# Mutating a nanobody against TrmO

The target is the bacterial tRNA (N6-threonylcarbamoyladenosine(37)-N6)-methyltransferase TrmO.

Target sequence: MWESKVYEINPIGVVRSVLKERGEAPAFGDEGAPDAWLEINGDVADGLQGIETGDEIIVVTWLHLSRRDKLKVHPRGDTSRPLTGVFATRSPVRPNPIGLHRVTVLEIEGTKLRVAPLEAIDGTPVIDLKSSVGEQGEA

Starting nanobody, numbered sequentially along its chain: QVQLQESGGGLVQAGGSLRLSCAASGSIFEFSVYTWYRQAPGKQREWVATMLSSGGTYYASSVEGRFTLSRDNAKNTVYLQMNSLKPEDTAVYYCNLKINKKHYWGQGTQVTVSS

Predicted complex (target, then binder):
């Protein structure tokens, strides 16, 4: 019998975007989302070393306004589609609403990264940044 | 090897237009990112606009609505159309191409906007 454990995640920063609140987030593809700033906490700023303008990175967010109490959804919110388990979808409605956003770094100002495209709303916690998977030729 | 050549700069009166070109020699990989920067004398280099490999375009707030990126893949060339130019747009404009982890820079083209 295993014990249930709670693991603490400490956000490393916050999204600053023109997208301000629920109801302002239009349904558009990744390519239509605006640019945004990632304001990274100073206490982890050394972790930004090696990130350059033009890099493709993955921003990991906590979608803090999403529902966490459903395990099945209609894909794309389309009630004509059958209920589908959330793990077979990309729905932010899930037990742990982690967002994965593939972005390009447009500009770096100290501990702030301007990135695009990013559909996360203003104030969304950033929990991690990862290099893009499969960077060939990287040492 | 990849080499970039900017062109299209010059002297123009306020309210006028210029089109800058960034022509790349050699084969361009699909996952390339083109960025325009500008630098006025005594100022830090400033981000102007970026075209992602997907074709998405993003602009600094100071130029949004006035500048437009476009691409001609047959000529390996990215264009920056600059309309409604202001004296504050006066700078040397640099094209940067990023392929993977490597950056390629042009020599720069001067844009001067007279009042």

All structures and effects on binding described here are computed rather than measured.

## Round 1: Thr50→Ile, Ser54→Phe, Tyr58→Arg, Asn100→Lys

The starting nanobody is the first working design. In its CDR2 loop, Thr50 rests against TrmO's Leu106, while Tyr58 hydrogen-bonds to the target's Ala33 backbone and lies across Pro34, Asp35, Leu106, Ala116 and Pro117. The binder's Ser54 (CDR2) and Asn100 (CDR3) make no lasting contact. Is this variant worth pursuing for binding?

Prediction: No, it is expected to bind far worse. No reliable bound structure emerges. Losing the tyrosine's broad contact is a plausible cause, but the mutations are not separated here.

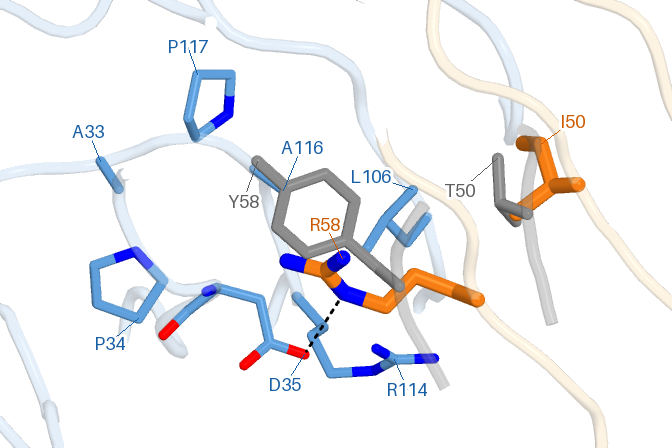
Tyr58→Arg and Thr50→Ile near TrmO's Pro34, Leu106 and Pro117, with old side chains gray, new ones orange and target residues blue. In every panel, a dashed line is a polar contact in that particular model; a bond that most other predictions lack is treated as absent in the text.

## Round 2: Thr50→Ile, Leu52→Arg, Tyr58→Phe, Lys98→Tyr

The binder's Thr50 and Tyr58 both touch target Leu106, and Leu52 in CDR2 meets target Thr104. In CDR3, Lys98 forms salt bridges with TrmO's Glu52 and Asp55. With these mutations, would the complex be more or less stable?

Prediction: Much less stable, as modelled. The new contacts are uncertain. Tyrosine cannot form the salt bridges and phenylalanine lacks a hydrogen-bonding hydroxyl, so several losses may add up.

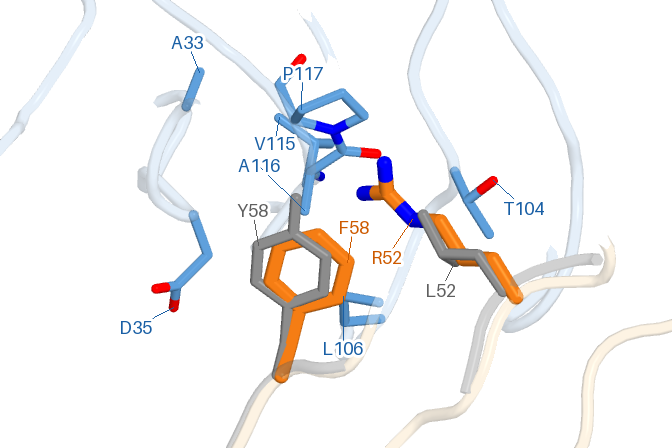
Tyr58→Phe and Leu52→Arg, overlaid on the earlier pose beside TrmO's Ala33, Thr104 and Leu106.

## Round 3: Ser54→Leu

Imagine a binder that differs from the working design only by leucine in place of Ser54, a CDR2 residue with no regular partner on TrmO. How would its affinity compare?

Prediction: Its computed affinity is far lower. The variant has no dependable placement, and the contacts do not explain why. Even a position without a target partner can be sensitive to mutation.

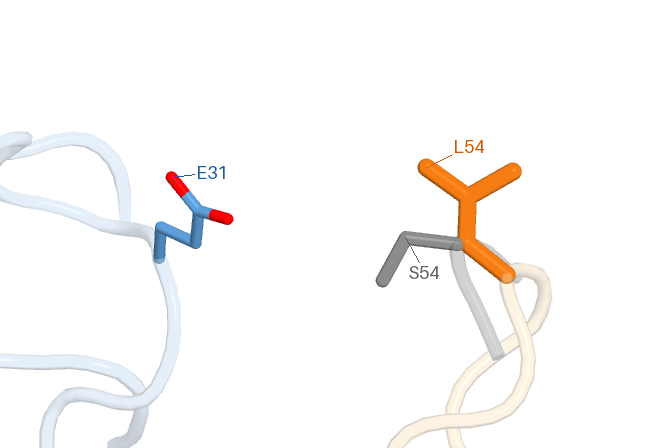
Ser54→Leu, shown with the target's Glu31.

## Round 4: Lys98→Arg

Besides pairing with TrmO's Glu52 and Asp55, the binder's Lys98 hydrogen-bonds to the target's Thr53 backbone and rests on Gly54. Does arginine here disrupt association?

Prediction: Yes, modelled association is severely disrupted. Where the arginine settles is unclear. Since the positive charge remains, the site probably depends on lysine's reach and compact tip, which a broad, flat guanidinium group does not reproduce.

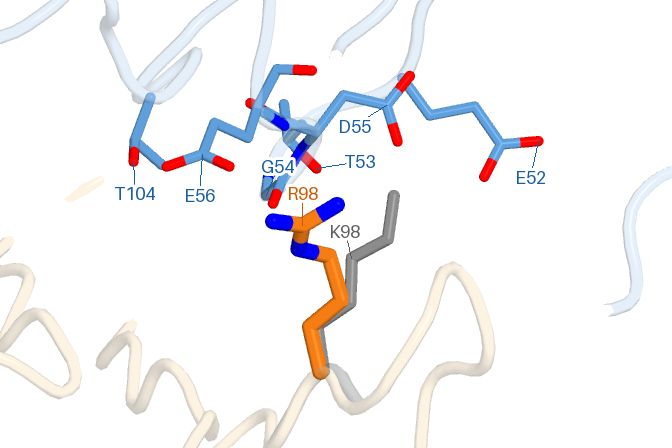
Lys98→Arg, superimposed on the earlier pose by TrmO's Glu52, Thr53, Gly54 and Asp55.

## Round 5: Lys101→Asn

Lys101, also in CDR3, makes its own salt bridge to target Asp55. Would the asparagine variant bind more weakly than the working design, or more strongly?

Prediction: Much weaker binding is expected. No trustworthy contacts can be assigned, but asparagine is short and neutral, so loss of the charge pair is a likely reason.

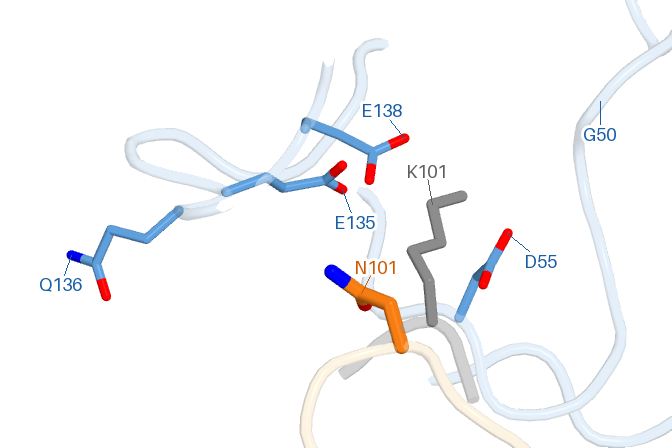
Lys101→Asn, placed on the earlier pose near TrmO's Gly50, Asp55 and Glu135.

## Round 6: Lys98→Gln

Glutamine replaces the CDR3 lysine that bridges TrmO's Glu52 and Asp55. Is this variant worth pursuing for binding?

Prediction: No, it is predicted to bind worse. Its position on the target is unresolved. Glutamine can donate hydrogen bonds but has no charge, which suggests that polarity alone is too little for this acidic patch.

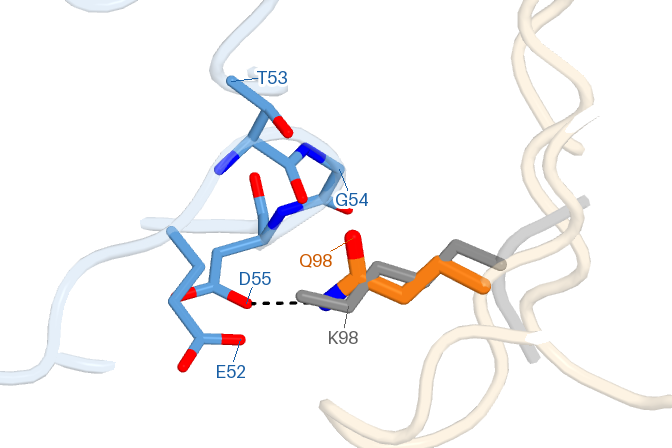
Lys98→Gln beside the target's Glu52, Thr53, Gly54 and Asp55.

## Round 7: Thr50→Arg, Leu52→Met, Tyr58→Trp, Lys101→Gln

In CDR2, Thr50, Leu52 and Tyr58 together cover the target strand carrying Thr104 and Leu106. In CDR3, Lys101 pairs with target Asp55. If all four changed, would the complex gain or lose stability?

Prediction: It loses a great deal of computed stability. No convincing arrangement is found. Larger side chains may crowd target Leu106 while glutamine gives up a salt bridge, though no single mutation can be blamed.

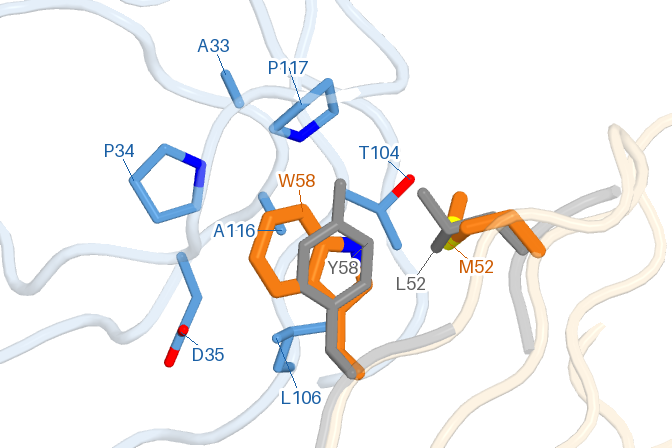
Tyr58→Trp and Leu52→Met, overlaid on the earlier pose near TrmO's Pro34, Thr104 and Leu106.

## Round 8: Leu52→Ile

Picture a binder changed only at Leu52, the CDR2 residue lying against target Thr104. How would its affinity compare with isoleucine there?

Prediction: Modelled affinity is higher, and Leu52→Ile enters the working design. Ile52 still touches target Thr104. Isoleucine is the same size as leucine but branches nearer the backbone, so it may fit more snugly or steady the loop.

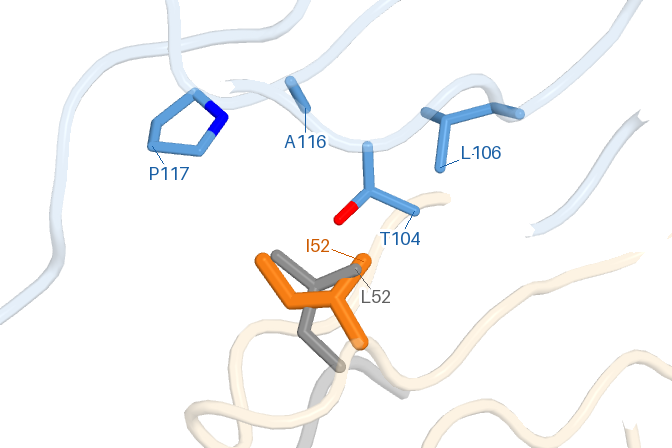
Leu52→Ile with TrmO's Thr104, Leu106, Ala116 and Pro117.

## Round 9: Ile52→His

Histidine now replaces the binder's newly adopted Ile52, which sits on target Thr104. Does this disrupt association?

Prediction: Yes, a large disruption is predicted. The histidine's contacts cannot be read with confidence. Its flat, polar ring probably suits this spot less well than a branched hydrocarbon does.

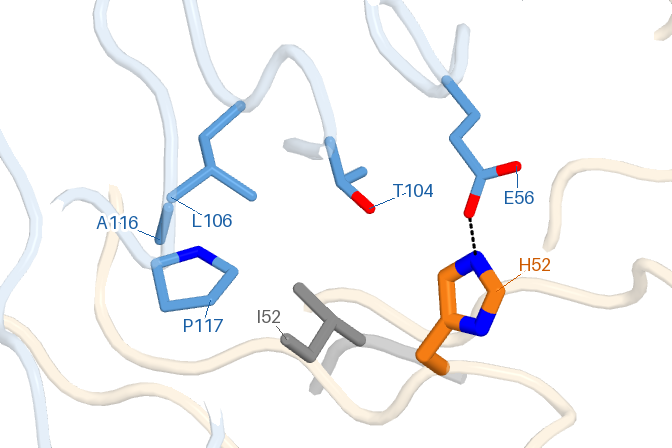
Ile52→His near the target's Glu56, Thr104 and Leu106.

## Round 10: Ile52→Arg, Tyr58→Leu, Tyr59→His, Lys98→Asn

In CDR2, Ile52 meets target Thr104, Tyr58 covers the patch around target Pro34 and Leu106, and Tyr59 just grazes target Arg114. Lys98 in CDR3 pairs with TrmO's Glu52 and Asp55. Would this variant bind more weakly or more strongly?

Prediction: Far more weakly, as computed, with no well-defined complex. Binder positions 52 and 98 are already sensitive to single mutations and may contribute, but each mutation's share is unknown.

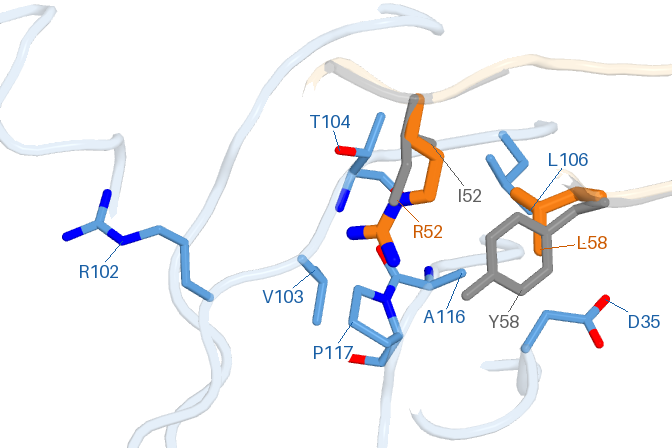
Tyr58→Leu and Ile52→Arg, set on the earlier pose by TrmO's Asp35, Thr104 and Leu106.

## Round 11: Tyr58→Lys

In the working design, Tyr58 hydrogen-bonds to TrmO's Ala33 backbone and presses against its Pro34, Asp35, Leu106 and Ala116. Is lysine here worth pursuing for binding?

Prediction: No, predicted binding is far worse. The bound geometry is uncertain. Although target Asp35 offers a nearby negative charge, a thin, flexible lysine probably cannot replace a ring spread over a largely nonpolar surface.

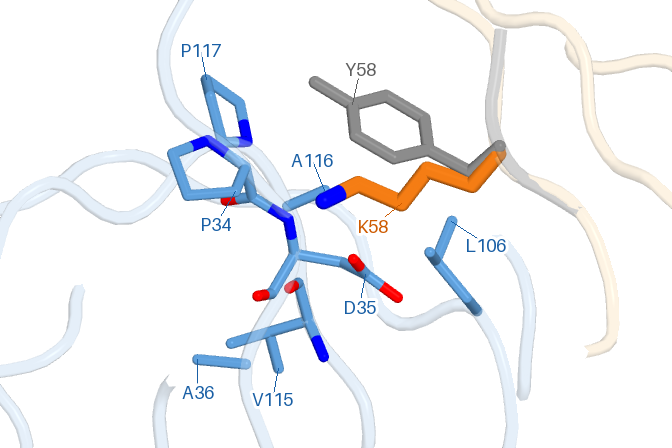
Tyr58→Lys, superimposed on the earlier pose among TrmO's Pro34, Asp35, Leu106 and Ala116.

## Round 12: Tyr58→Asp

The same CDR2 tyrosine spans the target's Ala33 to Asp35 loop and its Leu106 strand. With aspartate instead, would the complex be more or less stable?

Prediction: It is expected to be much less stable, and no clear binding mode appears. Aspartate also gives up the ring's packing surface, and it may be repelled by target Asp35.

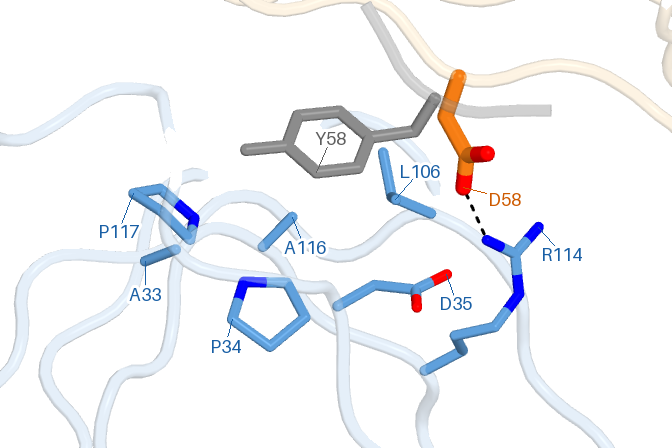
Tyr58→Asp with the target's Ala33, Pro34, Asp35 and Leu106.

## Round 13: Lys101→Tyr

Suppose the only change is tyrosine in place of Lys101, a CDR3 salt-bridge partner of target Asp55. How would affinity compare?

Prediction: Modelled affinity is far lower. The variant cannot be placed reliably. Like asparagine, tyrosine is neutral, and its added bulk apparently does not make up for the missing charge pair.

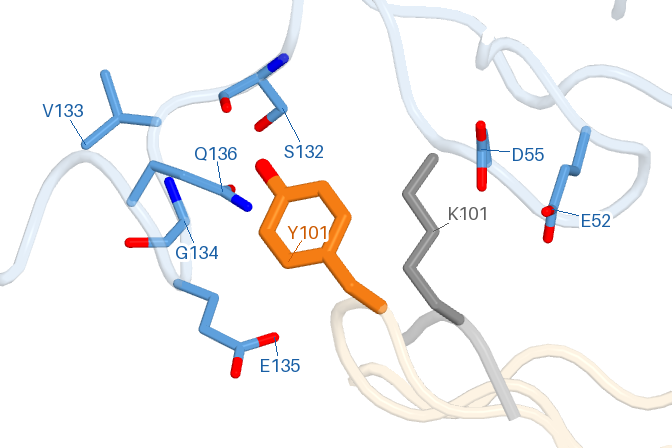
Lys101→Tyr near TrmO's Glu52, Asp55 and Glu135.

## Round 14: Ser53→Lys

Ser53 follows Ile52 in CDR2 and has no consistent contact with TrmO. Does lysine here disrupt association?

Prediction: No, computed association improves, and Ser53→Lys joins the working design. Lys53 just brushes target Glu56. The long, positive side chain may add attraction to that acid, although such a light contact makes the explanation tentative.

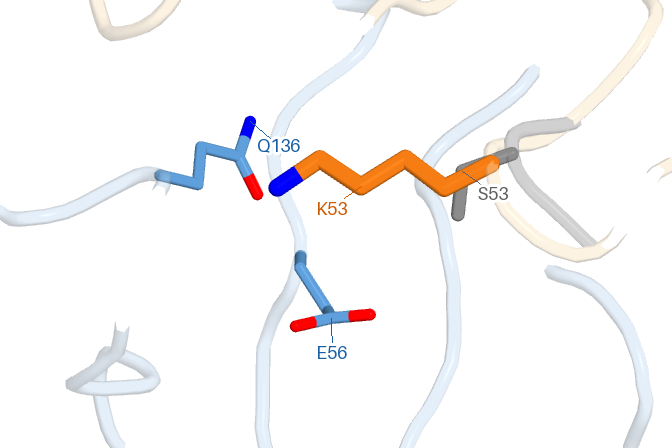
Ser53→Lys with the target's Glu56 and Gln136.

## Round 15: Lys101→Arg

The binder's Lys101 now hydrogen-bonds to the backbone of target Gly50 as well as pairing with target Asp55. Would arginine make binding weaker or stronger?

Prediction: Weaker, as modelled. Arg101 keeps neither interaction and only skims TrmO's Glu52, Gly137 and Glu138. Together with the asparagine and tyrosine results, this suggests that the site needs a positive charge placed where lysine puts it.

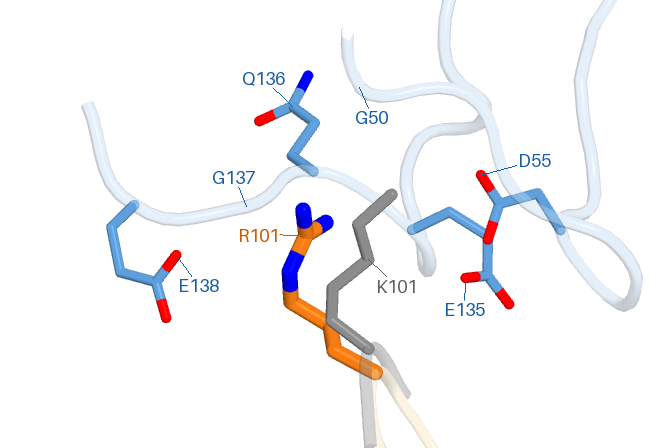
Lys101→Arg near TrmO's Gly50, Asp55, Gly137 and Glu138.

## Round 16: Glu30→Asp

Glu30 lies in CDR1 and has no lasting partner on the target. Is the aspartate variant worth pursuing for binding?

Prediction: Not for binding, which is expected to stay about the same, so the working design keeps Glu30. Asp30 finds no steady partner either, and shortening an unengaged side chain while keeping its charge probably matters little.

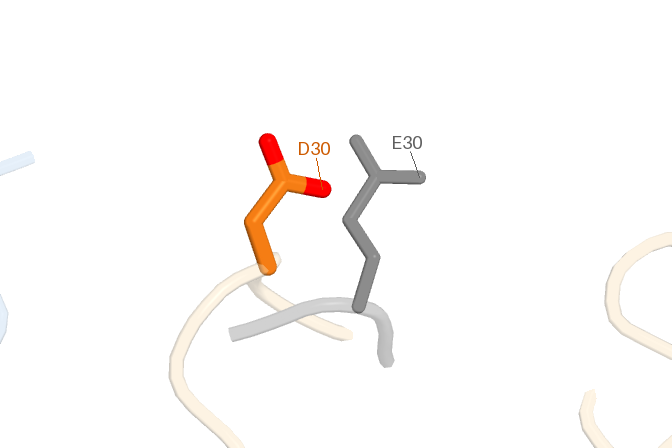
Glu30→Asp, with no target residue close enough to be drawn.

## Round 17: Ile28→Val, Glu30→Asp, Phe31→Arg, His103→Arg

Ile28, Glu30 and Phe31 in CDR1 make no sustained contact with TrmO, while His103 in CDR3 hydrogen-bonds to target Glu52. With these mutations, would the complex be more or less stable?

Prediction: More stable, as computed, and all four enter the working design. Arg103 trades the bond to target Glu52 for hydrogen bonds to the backbone and side chain of target Thr53. The three new CDR1 residues remain unengaged, and the binder's Val33 loses a contact with target Gly54. The new bonds may explain the gain, but His103→Arg is not tested alone, so the credit belongs to the set.

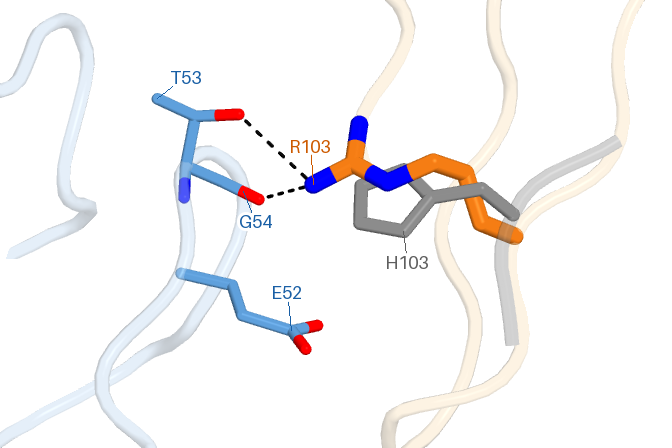
His103→Arg beside TrmO's Glu52, Thr53 and Gly54.

## The final design: Ile28→Val, Glu30→Asp, Phe31→Arg, Leu52→Ile, Ser53→Lys, His103→Arg

The best design combines the mutations of rounds 8, 14 and 17. It is predicted to bind far better than the starting nanobody, with moderate confidence in the modelled interface.

Final sequence: QVQLQESGGGLVQAGGSLRLSCAASGSVFDRSVYTWYRQAPGKQREWVATMIKSGGTYYASSVEGRFTLSRDNAKNTVYLQMNSLKPEDTAVYYCNLKINKKRYWGQGTQVTVSS

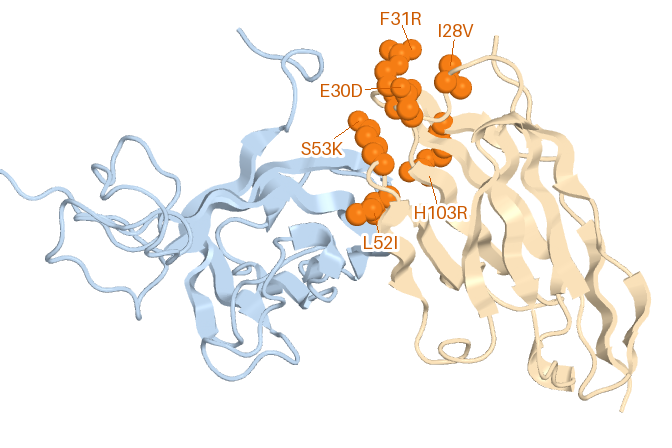
The whole final complex, with TrmO pale blue, the binder pale orange and side chains that differ from the start as orange spheres.

## What TrmO wants from a binder

The predictions favor well-placed positive charges facing the target's acidic stretch from Glu52 to Glu56. The binder's Lys98 pairs with target Glu52 and Asp55, Lys101 with target Asp55, and Lys53, in the final complex, with target Glu56. The binder's Arg103, favored as part of a set, joins its framework Tyr37 in hydrogen-bonding to target Thr53.

They also favor close packing around TrmO's Thr104 and Leu106. Isoleucine is the best residue tried at binder position 52, and tyrosine at 58 supplies both a broad ring and a hydrogen bond to the target backbone. The binder's Val33, Trp47 and Thr50 complete this surface, though none is tested alone.

The predictions argue against replacing binder Lys98 or Lys101, even with arginine, and against lysine or aspartate at 58, histidine at 52 and leucine at 54. They favor keeping the existing anchors, refining the packing with small changes of shape, and reaching for an unpaired target acid nearby.